Mutating a minibinder against Neisseria shayeganii outer membrane lipoprotein A

The starting design is a 69-residue minibinder that lays two helices across the β-strands of outer membrane lipoprotein A from Neisseria shayeganii. All structures and effects on binding here come from computational prediction, not measurement.

Target sequence: MDQVQYRGTMYYHYHDNQPQTADVLATYRGSDKTLAMKIDGSGDNGVRTWYLGGFGNTVRRGSSNLSVPVSDNGKVSGTLWLDNTGGRDARLKPDGHFDGGFYGTQGEVLTGKASNEGGEKWEGVIGATAAQAKP

Starting binder: MENFTPREKRSIKRLKRFVKALAKAKKGPFGGDPKEFIRSVVETLKRILKKSDSPLSKAALRIVEKAFQ

This is the structural model for those sequences.
Amino acid sequence: MDQVQYRGTMYYHYHDNQPQTADVLATYRGSDKTLAMKIDGSGDNGVRTWYLGGFGNTVRRGSSNLSVPVSDNGKVSGTLWLDNTGGRDARLKPDGHFDGGFYGTQGEVLTGKASNEGGEKWEGVIGATAAQAKP
Amino acid sequence: MENFTPREKRSIKRLKRFVKALAKAKKGPFGGDPKEFIRSVVETLKRILKKSDSPLSKAALRIVEKAFQ
Repeated sequence: MDQVQYRGTMYYHYHDNQPQTADVLATYRGSDKTLAMKIDGSGDNGVRTWYLGGFGNTVRRGSSNLSVPVSDNGKVSGTLWLDNTGGRDARLKPDGHFDGGFYGTQGEVLTGKASNEGGEKWEGVIGATAAQAKP
Repeated sequence: MENFTPREKRSIKRLKRFVKALAKAKKGPFGGDPKEFIRSVVETLKRILKKSDSPLSKAALRIVEKAFQ
């Protein structure tokens, strides 16, 4: 079972606000060609963590719906599911969308655009690279 | 002159790695066409960074501009 971790940053801003950063950790699982991604913006705006997920009744952190398929051409998209409770409530709220993909000859770059047009509007760019095998 | 916090320094290092890899990107192992989307990502990233005059945003913008000049 092949898994590849990607680490990076989301550069984002709520409309009319200064840009901020969030930490990105994503895992590609080769056995079923899925991506799971966590975007942690906690600290600057209180507790705020997004998880990439698909359609359906995903309401809990840790659910299998918090991974999305990666297409044959390396594209990925999905809903960003928000935890703003610091984990005290396992239920997540939809709060955005990610559209991106894997690039480079070895898929070493994960990048794309994220945004939320409903509620509190924001936009951002995610840039991440495959993690080192050794620290 | 490093007046950045450890978190900010980590962000700068991650950005450098990302833009270096993205500037050299070709089709991935999954076969996507990178050119148009990469340009769109880079332009959006520059626009976001330009919204701030903070030292961190200015340093980040210089890094992105250097990688894609």

From the binder's first helix, Leu15 rests on target Tyr11, and Phe18 covers target Val109, Thr111 and Gly127. The second helix sets Phe37, Thr44, Leu45 and Ile48 against the sheet, while the connecting loop reaches target Asn73. Glycines in the target's strands, having no side chains, leave room for the binder's.

Each round mutates the reference, the best design so far, which is initially the starting design.

Round 1 changes Gly32 to Asn, Leu45 to Ile and Lys51 to Tyr. Gly32 has no steady partner, Leu45 touches target Tyr11 and Val125, and Lys51 meets target His13 and Pro19. Predicted binding is essentially unchanged. Ile45 keeps the same partners and Tyr51 adds target Asp16, apparently to little effect.

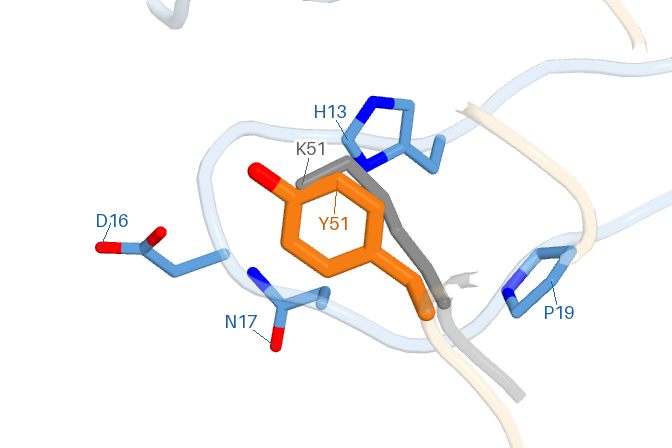
Lys51 to Tyr near target His13, Asp16 and Pro19, with the old side chain gray, the new one orange and target residues blue. Here and below, any dashes link polar atoms that lie close in one sampled model; some don't hold up in repeat predictions, and the text doesn't count them.

Round 2 makes Ser11 to Ala, Leu22 to Asn and Phe30 to Met. Ser11 grazes target Thr9 and Tyr11, Leu22 grazes target Val109 and Thr111, and Phe30 shares a backbone hydrogen bond with target Asn73. The variant comes out far behind in the prediction. Met30 shifts to target Phe102, and polar Asn22 may be a poor neighbor for target Val109.

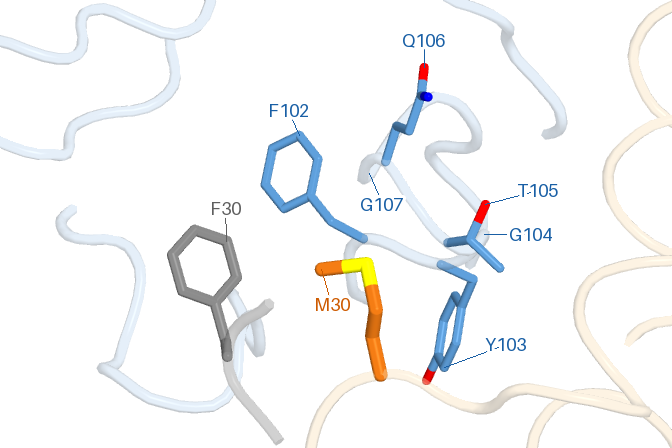
Phe30 to Met near target Phe102, with the old binder overlaid on the new pose.

Round 3 pairs Phe30 to Trp with Ser40 to Ala, replacing residues hydrogen-bonded to target Asn73 and Lys113, respectively. The prediction stays about level. Trp30 moves to target Phe102 and both bonds vanish, suggesting neither is essential.

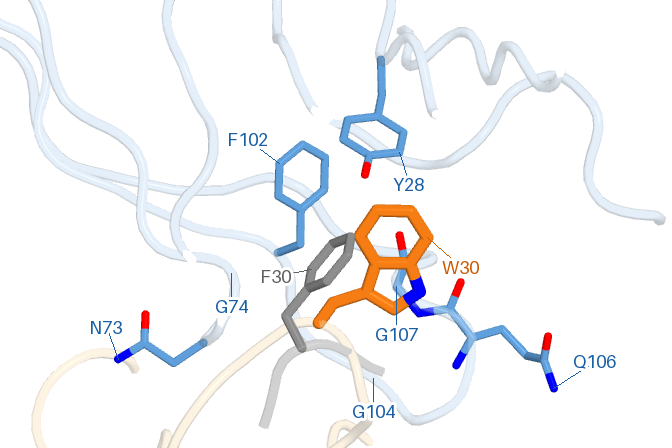
Phe30 to Trp near target Asn73 and Phe102.

Round 4 changes Ala25 to Leu and Lys51 to Arg. Ala25 brushes target Tyr103 and Gly104, and Lys51 lies on target His13 and Pro19. Predicted binding is reduced, although Arg51 hydrogen-bonds to target His13 and the His15 backbone. Leu25 now presses on target Tyr103, where extra bulk may fit poorly.

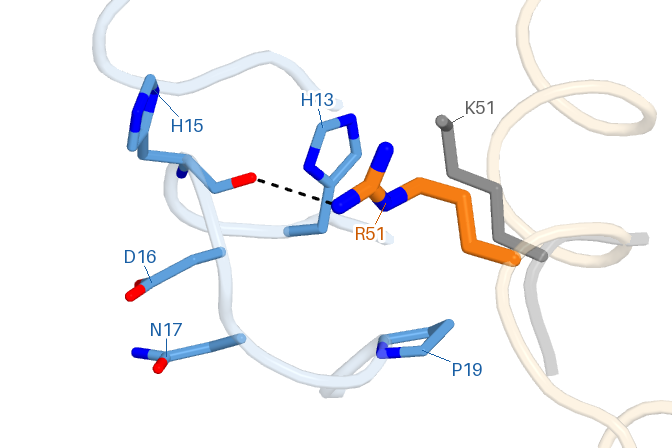
Lys51 to Arg near target His13, His15 and Pro19.

Round 5 tries Pro29 to Lys and Phe37 to Leu. Pro29 touches target Gly107, while Phe37 spans target Gly100, Tyr103, Thr111 and Gly112. Computed binding hardly moves. Lys29 finds no steady partner and Leu37 retains only target Tyr103, so the broad ring seems dispensable.

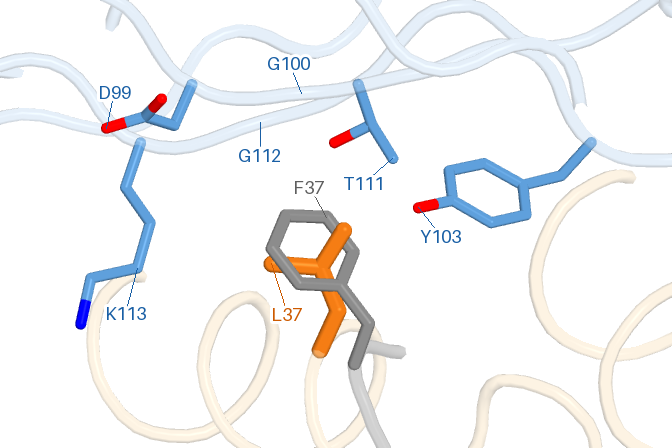
Phe37 to Leu near target Gly100, Tyr103 and Thr111.

Round 6 makes Pro34 to Val and Ile48 to Trp in the second helix. Pro34 leans on target Tyr103, and Ile48 nestles among target Tyr11, Tyr12, His13 and Gly124. The pair is computed to be strongly unfavorable. Val34 keeps its partner, while Trp48 leaves target Gly124 and spreads toward Gln20 and Thr21, perhaps too large for the original niche.

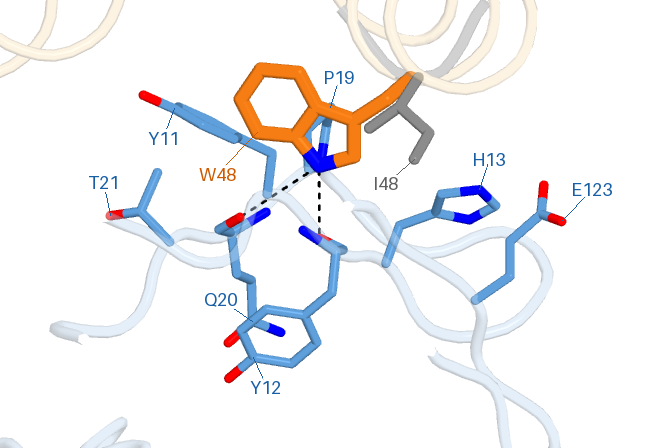
Ile48 to Trp near target Tyr11, His13 and Gln20.

Round 7 combines Leu45 to Ile with Ile48 to Asn, both at positions touching target Tyr11. Predicted binding is greatly reduced. Asn48 trades much of the nonpolar packing for hydrogen bonds to target His13 and the Tyr11 backbone. Since round 1 tolerates Ile45, asparagine is the likelier cause: its bonds may not repay the cost of shedding water.

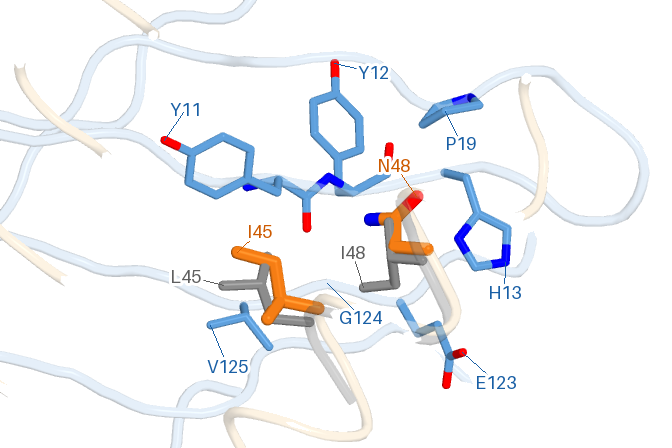
Ile48 to Asn and Leu45 to Ile near target Tyr11, His13 and Val125.

Round 8 changes Arg17 to Thr, against target Thr129, and Gly31 to His, at a loop position without a steady partner. The design roughly ties the reference in the prediction. Thr17 keeps its contact, and His31 reaches target Asn73 and Lys75, a peripheral addition that seems to matter little.

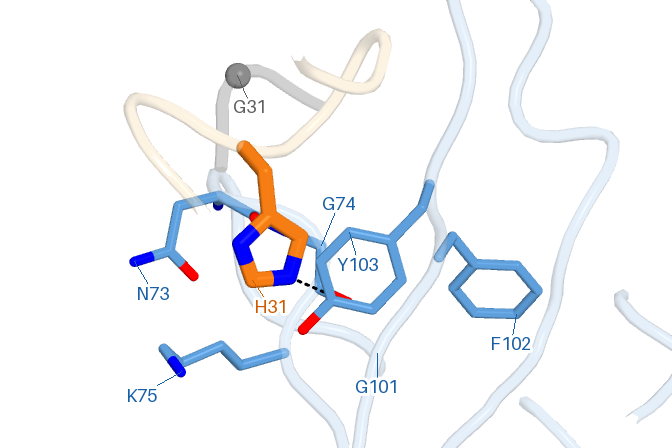
Gly31 to His near target Asn73 and Lys75.

Round 9 alters the first helix with Arg7 to Lys, Arg17 to Phe and Leu22 to Ile. Arg7 skims target Asp23, Arg17 meets target Thr129, and Leu22 skims target Val109 and Thr111. Modelled binding falls sharply. Lys7 loses contact, Phe17 stays on target Thr129, and Ile22 settles against target Val109. These contacts do not explain the drop.

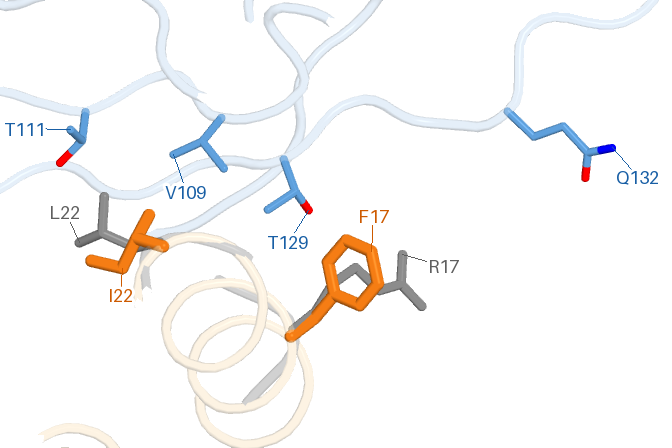
Arg17 to Phe and Leu22 to Ile near target Val109, Thr111 and Thr129.

Round 10 makes Arg14 to Gln, Ile38 to Leu and Ser52 to Phe. Arg14 sits near the similarly charged target Arg7, Ile38 grazes target Tyr103, and Ser52 touches target Pro19. Predicted binding is about the same. Gln14 hydrogen-bonds to target Thr9, Leu38 rests on target Tyr103, and Phe52 adds target Gln18. The charge repulsion may be only a minor burden.

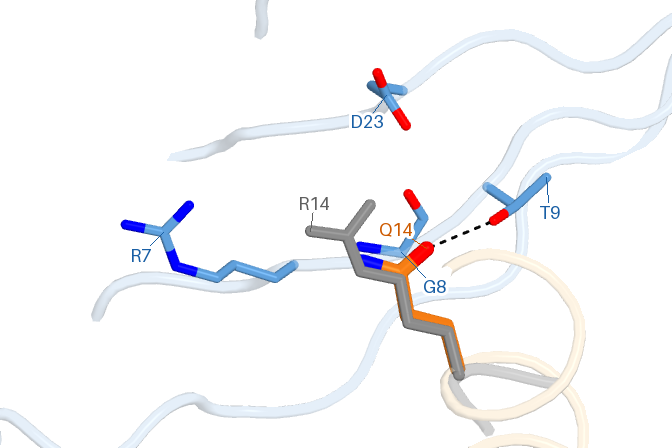
Arg14 to Gln near target Arg7, Gly8 and Thr9.

Round 11 tries Ser40 to Asp, opposite target Lys113, and Ser52 to Leu, on target Pro19. The variant comes out behind in the prediction. Asp40 forms a salt bridge with that lysine and Leu52 stays on the proline, so the contacts leave the loss unexplained.

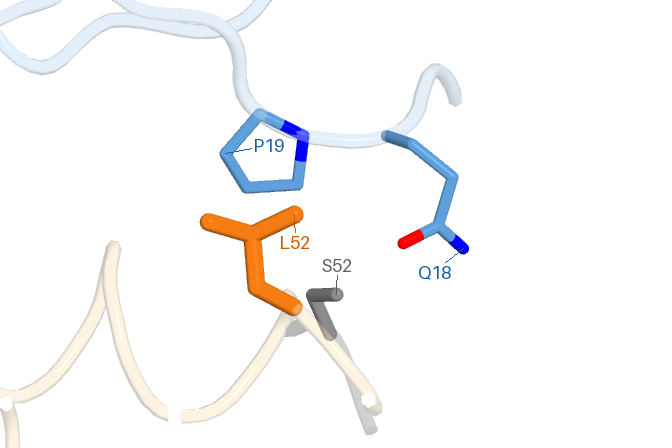
Ser52 to Leu near target Gln18 and Pro19.

Round 12 combines Leu15 to Glu, Leu22 to Ile and Phe37 to Leu, at positions facing target Tyr11, Val109 and Tyr103, respectively. The set is computed to be highly unfavorable. Glu15 hydrogen-bonds to target Tyr11 but puts charge into a nonpolar contact, which is probably costly. Ile22, shared with round 9, is also suspect.

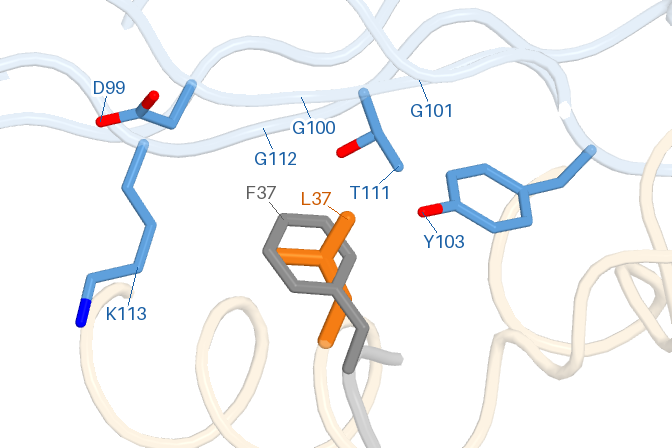
Phe37 to Leu near target Gly100 and Tyr103.

Round 13 makes Gly28 to Lys, Phe30 to Leu and Phe37 to His. Gly28 brushes target Phe102 through Gly104, Phe30 lies on target Asn73 and Gly74, and Phe37 covers the patch around target Tyr103. Predicted binding holds roughly steady. All three positions lose contact, again suggesting that neither ring is essential.

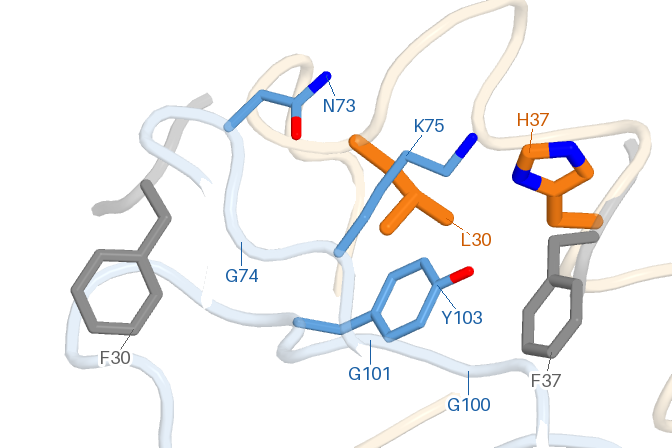
Phe30 to Leu and Phe37 to His near target Asn73 and Tyr103, with the old binder overlaid on the new pose.

Round 14 pairs Phe30 to Gln, beside target Asn73 and Gly74, with Thr44 to Ile, on target Val125. Predicted binding is improved, and both mutations enter the reference. Gln30 only grazes target Asn73, whereas Ile44 covers target Lys113 and Val125, and binder Val41 also reaches that valine. A more continuous hydrophobic patch is a plausible reason, though neither mutation is tested alone.

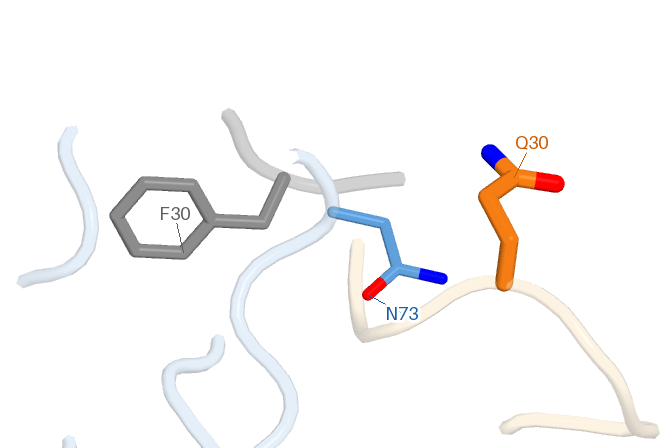
Phe30 to Gln near target Asn73, with the old binder overlaid on the new pose.

Round 15 changes Phe18 to Ile, Leu22 to Tyr and Leu45 to Met. In the new reference, Phe18 covers target Val109, Thr111 and Gly127, Leu22 touches target Tyr103 and Val109, and Leu45 meets target Tyr11. The design lands far behind in the prediction. Ile18 slides toward target Ala128 and Thr129, Tyr22 hydrogen-bonds to target Thr111, and Met45 adds target Val125. The first helix may have lost its fit.

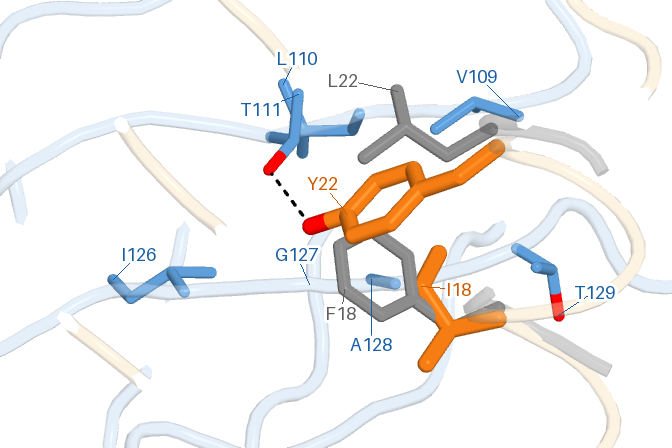
Phe18 to Ile and Leu22 to Tyr near target Val109, Thr111 and Gly127.

Round 16 makes Ala25 to Met, Lys27 to Gly and Ile44 to Leu. Ala25 touches target Tyr103, Lys27 shares a backbone hydrogen bond with target Gly104, and Ile44 covers target Lys113 and Val125. Computed binding is reduced. Leu44 keeps its partners, Gly27 loses the bond, and Met25 extends to target Gly104. As in round 4, enlarging Ala25 may contribute.

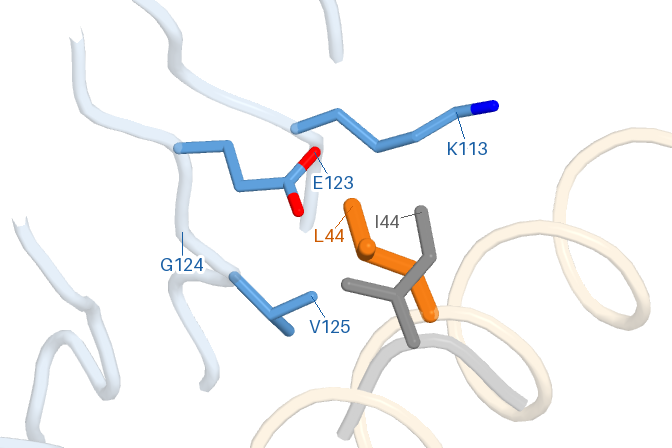
Ile44 to Leu near target Lys113 and Val125.

Round 17 tries Gly28 to Leu and Val41 to Ala. Gly28 skims target Asn73, Phe102 and Tyr103, while Val41 rests on target Lys113 and Val125. Predicted binding drops steeply. Leu28 gains target Gly104 and Thr105, but Ala41 scarcely reaches its partners, possibly leaving a gap in the hydrophobic patch.

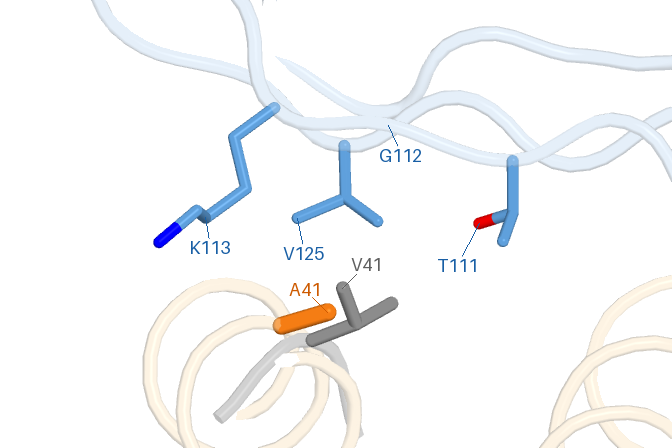
Val41 to Ala near target Lys113 and Val125.

Round 18 combines Gly28 to Ser, Gly32 to Pro and Phe37 to Met. Gly28 makes only glancing contacts, Gly32 has no steady partner, and Phe37 touches target Tyr103, Gly112 and Lys113. The variant comes out ahead in the prediction and becomes the reference. Ser28 meets target Gly104, and Met37 keeps target Tyr103 and Lys113. Pro32 tucks against target Asn73, Gly74, Lys75, Gly101 and Tyr103, its backbone hydrogen-bonding to that tyrosine. Proline may both stiffen and seat the loop, although its share of the gain is not isolated.

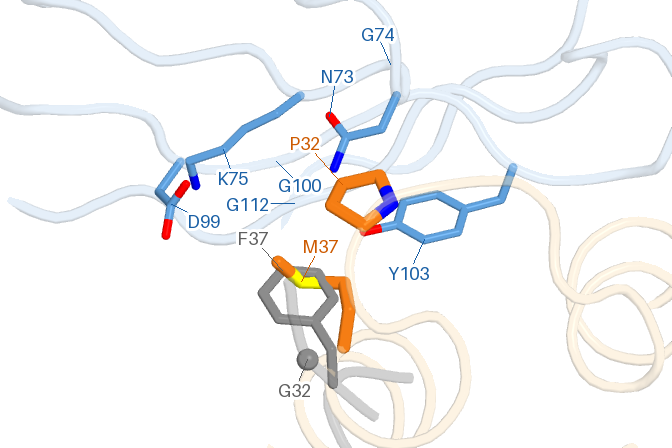
Phe37 to Met and Gly32 to Pro near target Asn73, Lys75 and Tyr103.

The round 18 design is the best overall, far ahead of the start in predicted binding and with a confidently modelled interface. It carries Gly28 to Ser, Phe30 to Gln, Gly32 to Pro, Phe37 to Met and Thr44 to Ile.

Final binder: MENFTPREKRSIKRLKRFVKALAKAKKSPQGPDPKEMIRSVVEILKRILKKSDSPLSKAALRIVEKAFQ

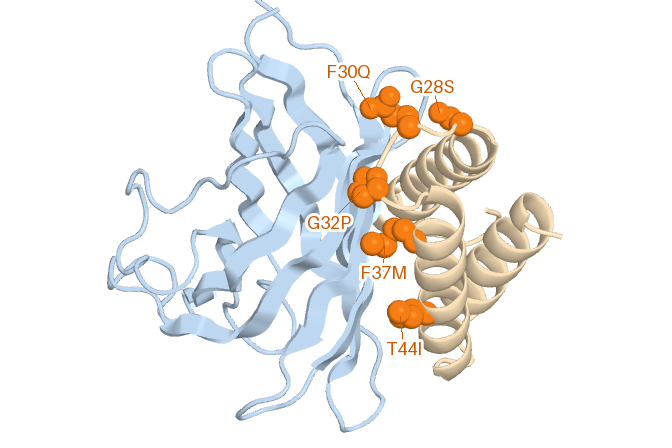
The final complex, with the target pale blue, the binder pale orange and side chains that differ from the start as orange spheres.

The predictions favor a binder that lays medium-sized hydrophobic side chains along the sheet: Val41 and Ile44 over target Val125, leucine or isoleucine at 45, and Ile48 beside target Tyr11 and His13. On the first helix they favor keeping Leu15 on target Tyr11, Phe18 and Leu22 near target Val109, and a small Ala25 by target Tyr103. The preferred loop has Ser28, Gln30 and Pro32, and neither position 30 nor 37 needs an aromatic ring.

Because mutations come in groups, these preferences are inferences. The predictions argue against a bulky or polar residue at binder position 48, charge at 15, replacing Leu22, enlarging Ala25 or shrinking Val41. Extra hydrogen bonds and salt bridges bring no dependable computed gain, and close nonpolar fit appears to matter more.